User: How does a nanobody grip a site where greasy and aromatic side chains lie among polar and charged ones, spread over strands and loops?

The target is a dirigent protein from maize: MAFYYAIALLGMLAVFSSGGNALDDNMLKTTVYIQQLPYQNQRGVAEGTAVISWYIKDGPGASANTIGHAEGLVILTDIARSSWLITTDLVFDGGSLAGSSLQVMGQHESSGQWSIMGGTGQFTMARGVIEYKTIQQDSSSRTFEICIYAYYTPMNGWKAGLALGDTGSKP

The starting nanobody binder is: QVQLVESGGGLVQPGGRLRLSCAASGFPFSRLLMQWYRQSPGTERELVAAIGPSGRRTDYGDSVKGRFTISRDNAKTTVYLEMNSLKPEDTATYYCSAQYAGTTYWGRGTQVTVSS

Folding the sequences together gives this model.
Amino acid sequence: MAFYYAIALLGMLAVFSSGGNALDDNMLKTTVYIQQLPYQNQRGVAEGTAVISWYIKDGPGASANTIGHAEGLVILTDIARSSWLITTDLVFDGGSLAGSSLQVMGQHESSGQWSIMGGTGQFTMARGVIEYKTIQQDSSSRTFEICIYAYYTPMNGWKAGLALGDTGSKP
Amino acid sequence: QVQLVESGGGLVQPGGRLRLSCAASGFPFSRLLMQWYRQSPGTERELVAAIGPSGRRTDYGDSVKGRFTISRDNAKTTVYLEMNSLKPEDTATYYCSAQYAGTTYWGRGTQVTVSS
């Protein structure tokens, strides 16, 4: 397996490096802001779990535009270390990105990194990392500065290929 | 607007006991992870005890295990620290902390002084 995969991968990499093909993913490097709200209705939610729906904004201030939402869970995993796991969709609302999302997971602290595990819409096949830090905290909320570093391959560049259940029929 | 108000600190002789209380408001208390920290002058704040939102899980700093007990009363929105067999080394400002979804809220602290 490894030998044949290595040969096939090298061939694919050579083709894609020359032409901006499917292996030459789109790159995203951008900064957005998440406003973590102090409390949301948690009716029926298990102890130590928070269901979240936070704003994604284009700037840190009160007059900044909402450009999406972080929708997901934050889960308490260690009471002494105060460890919390976040798993959330970053869903974008505007323009050509409307309805597109990034799937994100990691430790939820004052600062750190989250992994980009996937994406939908314009962010198909996304992977990467988010660097986040708290830039404001008051008695009820926090604002994170979120630096997104991602690669992705939009679906509208895909060509028809192997159909599931197909045994080699051709168009 | 989570508010935490500690009380019950004071001066006590070695071997004595105190009970600290921390009254919480401005948040559904049963959702909060509650902790007690302490800090002496010139030192970093250290964890003393922690209690999960329902009260079923507790944990303690090594120097206080067996002497201190954390508890909570969710109907009264209050967390307690029962301190027994107090030592001069326990002299510190004791802070109540509440946490929800990675956000930390602090009380203003209450002084405990253990001296002969």
């Amino acid at each position: 397996m490894a030998f044949y995969y290595a040969i096939a991968l090298l061939g694919m990499l050579a083709v894609f490096s020359s032409g901006g093909n499917a292996l030459d993913d789109n790159m995203l490097k951008t900064t957005v802001y998440i406003q973590q709200l102090p409390y949301q209705n948690q009716r029926g939610v298990a102890e130590g779990t928070a269901v979240i729906s936070w704003y994604i904004k284009d700037g840190p201030g009160a007059s900044a535009n909402t450009i999406g939402h972080a929708e997901g869970l934050v889960i308490l995993t260690d009471i002494a270390r105060s460890s919390w796991l976040i798993t959330t969709d970053l869903v974008f609302d505007g323009g050509s990105l409307a309805g597109s999302s990034l799937q994100v997971m990691g430790q939820h602290e004052s600062s750190g990194q989250w992994s980009i595990m996937g994406g939908t819409g314009q962010f198909t096949m996304a992977r990467g990392v988010i660097e986040y830090k708290t830039i404001q905290q008051d008695s009820s909320s926090r604002t994170f500065e979120i630096c997104i570093y991602a690669y992705y391959t939009p679906m509208n560049g895909w060509k028809a290929g192997l159909a599931l259940g197909d045994t080699g029929s051709k168009p | 607007q989570v508010q935490l108000v500690e009380s019950g600190g004071g001066l006590v002789q070695p071997g004595g006991r105190l009970r600290l209380s921390c009254a919480a408001s401005g948040f559904p208390f049963s959702r909060l992870l509650m902790q007690w920290y302490r800090q002496s002058p010139g030192t970093e704040r250290e964890l003393v005890a922690a209690i999960g939102p329902s009260g079923r899980r507790t944990d303690y700093g090594d120097s206080v295990k067996g002497r201190f007990t954390i508890s909570r009363d969710n109907a009264k929105t209050t967390v307690y620290l029962e301190m027994n067999s107090l030592k001069p080394e326990d002299t510190a400002t004791y802070y109540c902390s509440a946490q929800y979804a990675g956000t930390t809220y602090w009380g203003r602290g209450t002084q405990v002084t253990v001296s002969s």

Reply: It has to cover nonpolar surface while finding partners for the polar groups it buries. At the start, its CDR1 loop reaches target Y39 and S82, CDR2 lies against target E47 and I79, and CDR3 meets target Q36, V74 and R142. Positions are numbered sequentially along each chain, without an antibody scheme.

All structures and outcomes here are computed, with binding judged from modelled interfaces and never measured. Each round edits the parent, the best design so far.

User: What happens with F to L at position 27 and A to V at position 50?

Reply: The pair scores far below the parent. Binder F27 originally rests on target P38 and Y39, and binder A50 on target I79. The edits remove a ring and add a branch, but the resulting pose is too uncertain to show which matters.

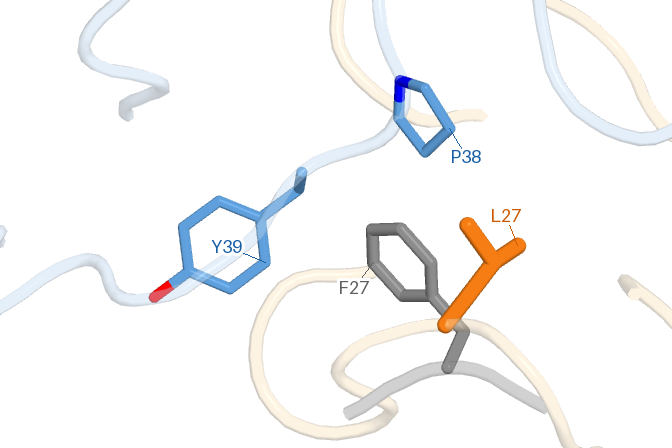
F to L at position 27 beside target P38 and Y39, with the old side chain gray, the new one orange and target residues blue. In every panel, a dashed line is a polar contact in that particular model; only those that persist from model to model count as bonds in the text.

User: And S to L at position 54 with D to L at position 59?

Reply: These are expected to reduce affinity sharply. In the parent, binder S54 hydrogen-bonds to target E47, and binder D59 lies against target I79 and A80. Leucine offers no polar side-chain group at either spot, though without a reliable pose the cause stays open.

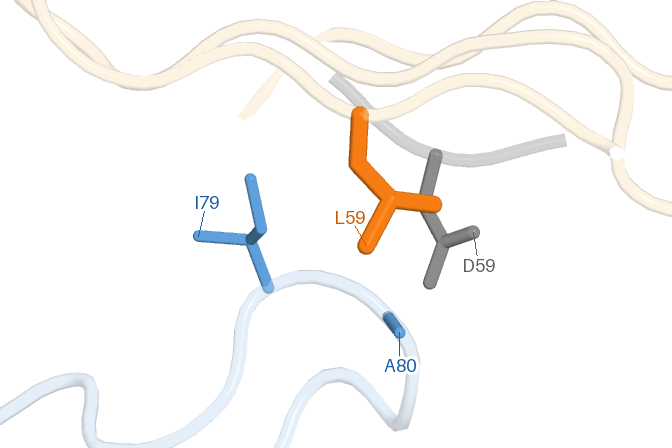
D to L at position 59, with target I79 and A80.

User: What about S to F at position 54 and T to S at position 103?

Reply: The design scores below the parent, again with no dependable pose. The parent's hydrogen bonds run from binder S54 to target E47 and from binder T103 to target Q36. A bulky ring may fit poorly beside E47, but the edits cannot be separated.

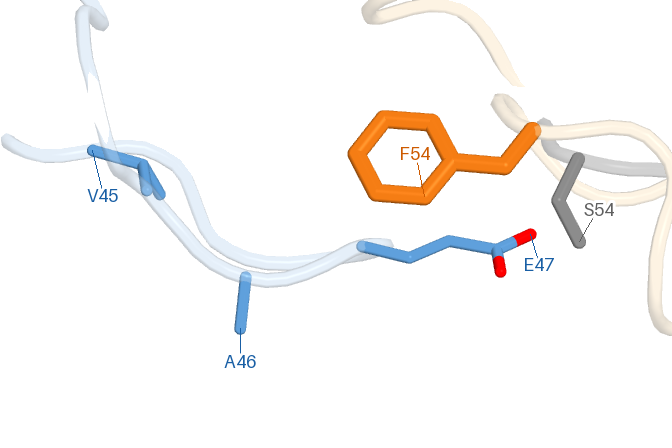
S to F at position 54, near target V45, A46 and E47.

User: How do P to L at position 28 and R to Q at position 57 fare?

Reply: They score level with the parent and are not kept. Binder L28 covers target Y39 as proline does, while binder Q57 only grazes target I79, where arginine packs. Binder A101 gains a backbone hydrogen bond to target H108, so small gains and losses may cancel.

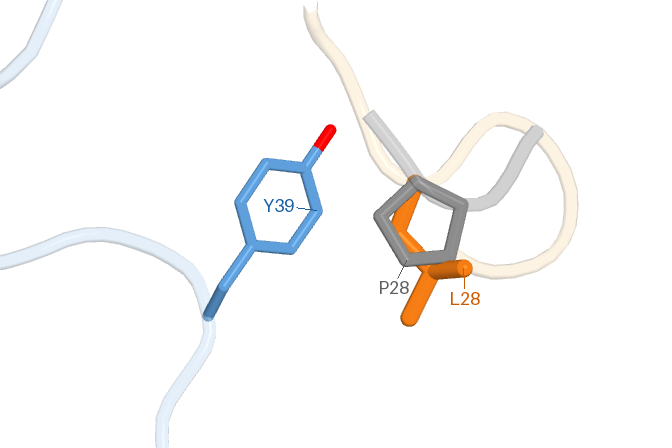
P to L at position 28, beside target Y39.

User: What comes of S to G at position 54 and T to W at position 103?

Reply: This design scores above the parent and replaces it. Binder W103 trades threonine's hydrogen bond to target Q36 for packing against target Q36, Q137, S141 and R142. A broad ring can lie along such polar side chains, which plausibly offsets binder G54 nearly letting go of target E47 and binder T104 and Y105 losing contacts. Neither edit is tested alone.

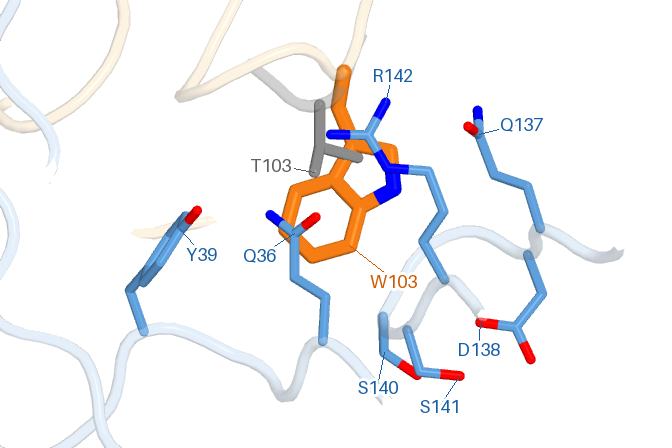
T to W at position 103, among target Q36, Q137, S141 and R142.

User: Then R to M at position 31 with P to L at position 53?

Reply: Predicted affinity drops. Binder M31 packs on target Y39 and Q42 but loses arginine's hydrogen bonds to the backbone of target Q42 and V45. Binder L53 keeps target L76 and adds target E47 and G48. The lost bonds, or the loss of proline's rigidity, may outweigh the added contact.

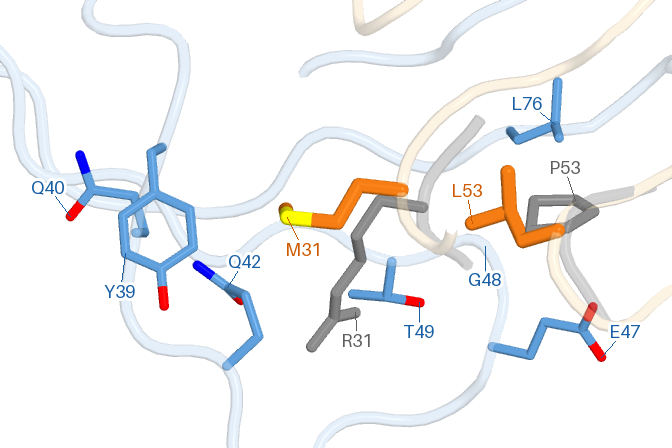
R to M at position 31 and P to L at position 53, with target Y39, Q42, E47 and L76.

User: What do A to Y at position 50 and Y to F at position 100 do?

Reply: Together they score far below the parent, and no trustworthy pose emerges. In the parent, binder A50 touches target I79, and binder Y100 touches target Y39 and the target's own A50. Crowding at I79 is plausible, but the missing hydroxyl at binder position 100 could also matter.

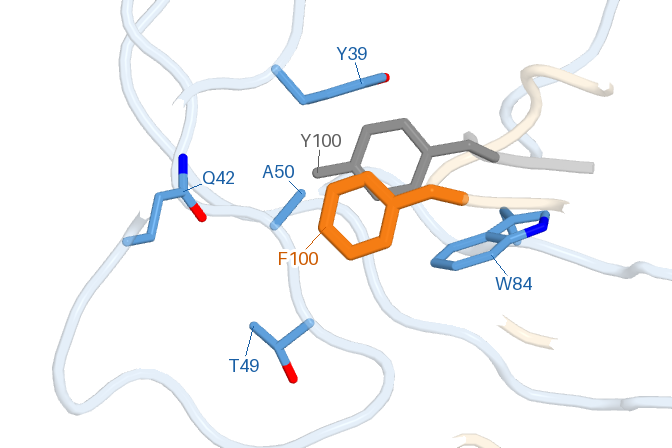
Y to F at position 100, near target Y39, A50 and W84.

User: How about A to S at position 50 and G to V at position 54?

Reply: A large fall in affinity is expected. Binder S50 adds a hydrogen bond to the backbone of target I79, and binder V54 packs on target E47 and bonds to it through the backbone. Binder R56 gains a salt bridge to E47, while binder R31 loses its bond to target V45. These mostly added contacts do not explain the result.

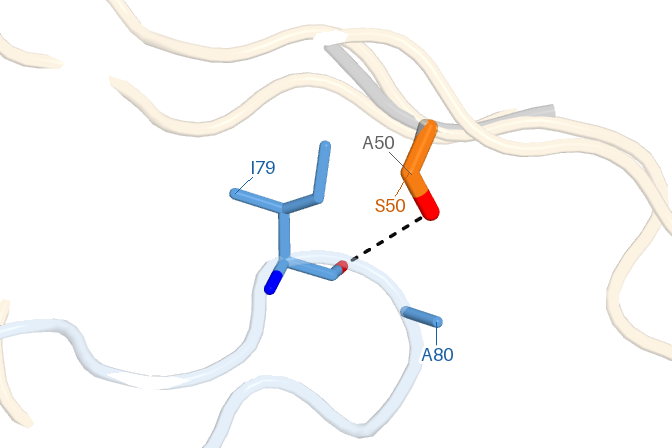
A to S at position 50, beside target I79 and A80.

User: What does A to M at position 101 do alone?

Reply: It is expected to enhance affinity and is carried forward. Binder A101 touches target V74 and W84, and methionine extends that packing to target A50 and W54. Its backbone hydrogen bond moves from target Q36 to R142. Filling this hydrophobic patch with a longer nonpolar chain is the likely benefit.

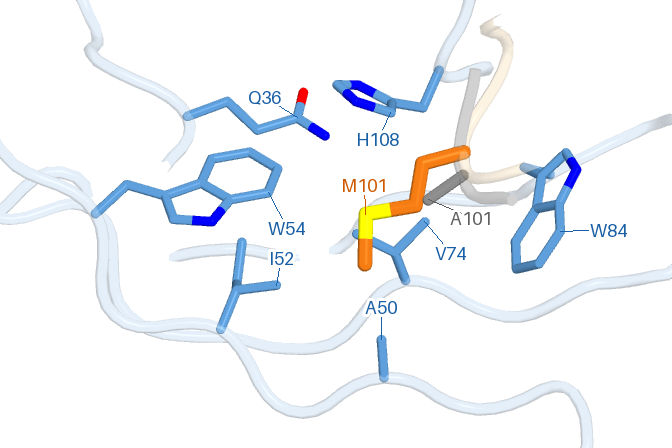
A to M at position 101, among target A50, W54, V74 and W84.

User: And R to L at position 31 with W to D at position 103?

Reply: Predicted affinity is about unchanged, so the parent stays. Binder L31 keeps packing on target Y39 but gives up arginine's hydrogen bonds. Binder D103 replaces the ring's packing with a hydrogen bond to target Q137 and a salt bridge to target R142, which it still lies against. Charge pairing may be a workable alternative here.

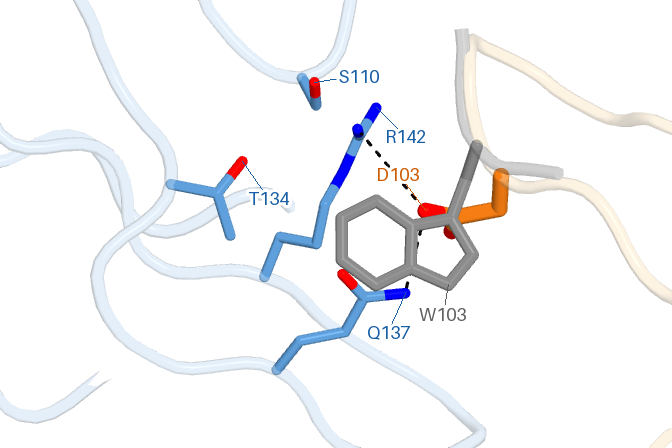
W to D at position 103, with target Q137 and R142.

User: What follows from A to V at position 50 and G to L at position 102?

Reply: The result scores far below the parent. Binder L102 reaches target H108 and E109, which glycine hardly engages, and binder V50 still touches target I79. However, binder Q35 loses its hydrogen bonds to target S82 and the backbone of I79 and A80. Added bulk at either position may dislodge that polar anchor.

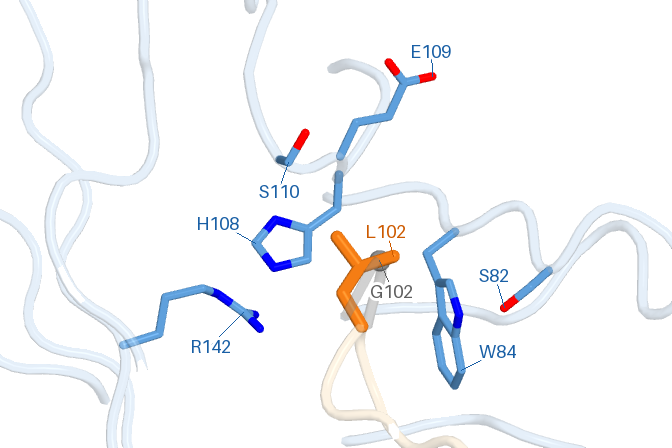
G to L at position 102, near target W84, H108 and E109.

User: What about Y to T at position 100?

Reply: That edit is expected to reduce affinity. Binder Y100 now packs on target W84, and threonine only brushes it. With nothing else edited, the aromatic ring's reach appears to matter.

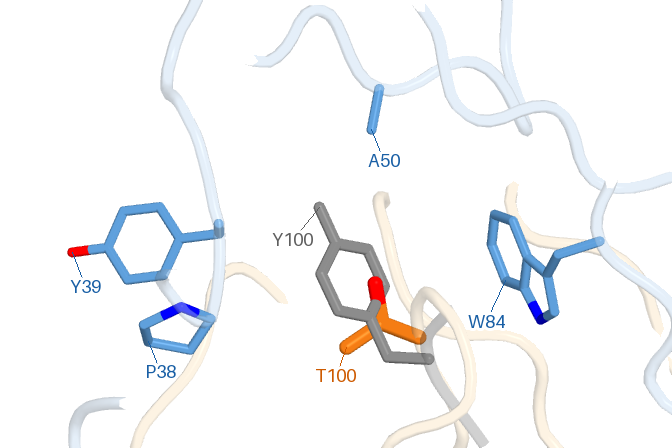
Y to T at position 100, with target P38, Y39 and W84.

User: How do A to N at position 50 and I to F at position 51 compare?

Reply: They score below the parent. Binder N50 adds a hydrogen bond to the backbone of target I79, while binder F51 loses isoleucine's faint touch there. Binder Q35 loses its bonds to target I79 and A80, and framework L47 leaves A80. Despite new contacts from binder R31 and P53, disturbing this target loop seems costly.

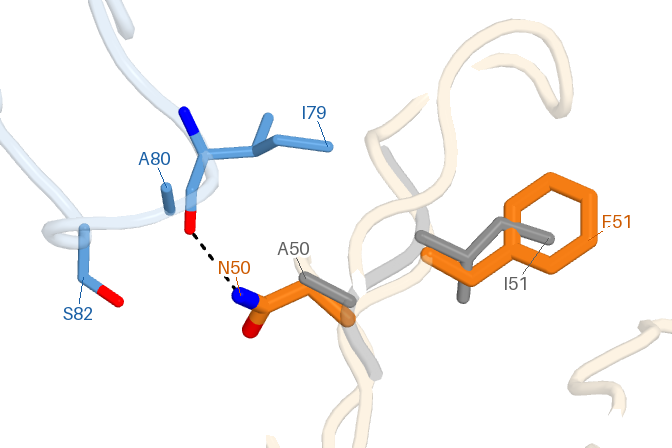
A to N at position 50 and I to F at position 51, near target I79, A80 and S82.

User: And M to L at position 101 with G to A at position 102?

Reply: The pair scores above the parent and takes its place. Binder L101 holds target A50, V74 and W84, gives up W54, and moves its backbone bond to target Q36. Binder A102 packs on target H108 and E109 and bonds through its backbone to target R142. A methyl group may supply contact without leucine's bulk at 102, though credit remains shared.

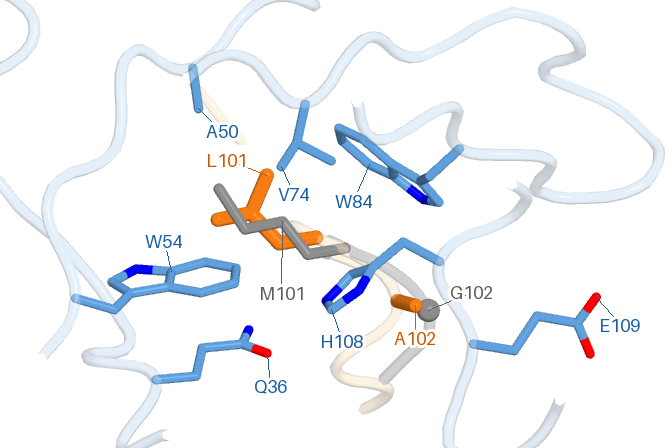
M to L at position 101 and G to A at position 102, with target V74, W84, H108 and E109.

User: What happens with L to Y at position 32 and Q to N at position 99?

Reply: They are expected to enhance affinity, and both are kept. Binder L32 has no stable target contact, whereas tyrosine packs on target Y39 and hydrogen-bonds to it. The shorter binder N99 shifts glutamine's hydrogen bond from target S82 to W84. Binder Y100 and L101 also gain contact with target P38. Together these plausibly outweigh the contacts lost by binder F27 and R31.

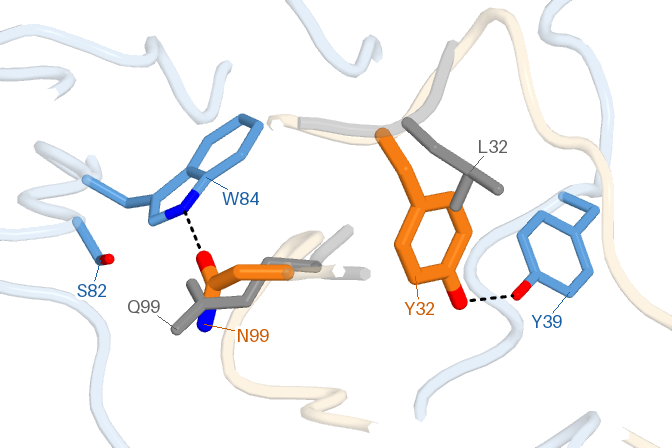
Q to N at position 99 and L to Y at position 32, with target Y39, S82 and W84.

User: What about P to H at position 53 and N to Y at position 99?

Reply: This design scores far below the parent. Binder H53 contacts target E47 in place of L76, and binder Y99 packs on target S82 and W84 without asparagine's hydrogen bond. Binder L33 also loses target L76, and binder L101 loses target W54, suggesting that the larger side chains disrupt neighbouring hydrophobic packing.

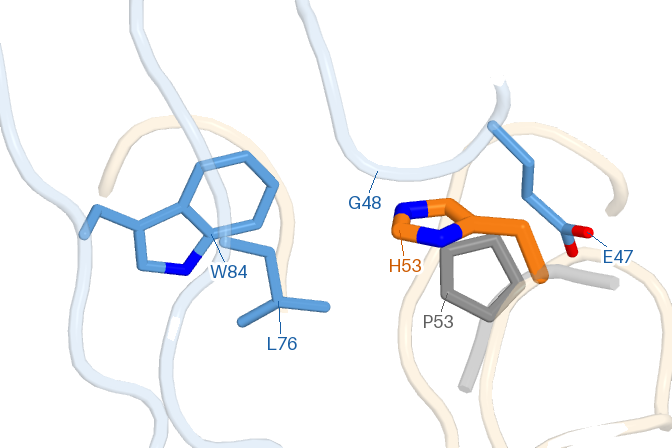
P to H at position 53, near target E47, G48 and L76.

User: Which design comes out best overall?

Reply: The one carrying Y32, G54, N99, L101, A102 and W103. It scores far above the start, with a confidently predicted interface.

Its sequence is: QVQLVESGGGLVQPGGRLRLSCAASGFPFSRYLMQWYRQSPGTERELVAAIGPGGRRTDYGDSVKGRFTISRDNAKTTVYLEMNSLKPEDTATYYCSANYLAWTYWGRGTQVTVSS

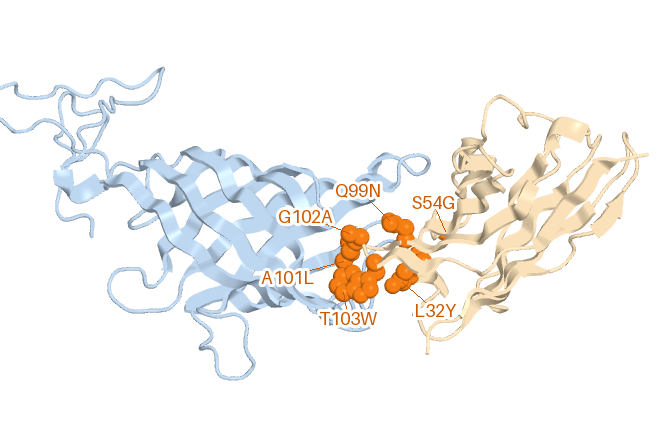
The whole final complex, with the target pale blue, the binder pale orange and side chains that differ from the start as orange spheres.

User: So what does this target want from a binder?

Reply: The predictions favor a hydrophobic CDR3 supported by polar anchors. The clearest evidence, from single edits, is for a sizeable nonpolar side chain at binder 101, against target A50, W54, V74 and W84, and an aromatic ring at binder 100, beside W84.

Paired edits suggest tyrosine at binder 32 for target Y39, a compact amide at 99 for target W84, and alanine at 102 near target E109. At 103, tryptophan suits target Q137 and R142, and aspartate may serve too. Binder L33 and Q35 are worth preserving for their hold on the target stretch from L76 to S82.

The predictions disfavor replacing binder A50 or P53, or putting bulk at 54, 99 or 102, although each such edit comes with another. Extra contacts deserve caution when they displace existing packing or the hydrogen bonds of binder Q35.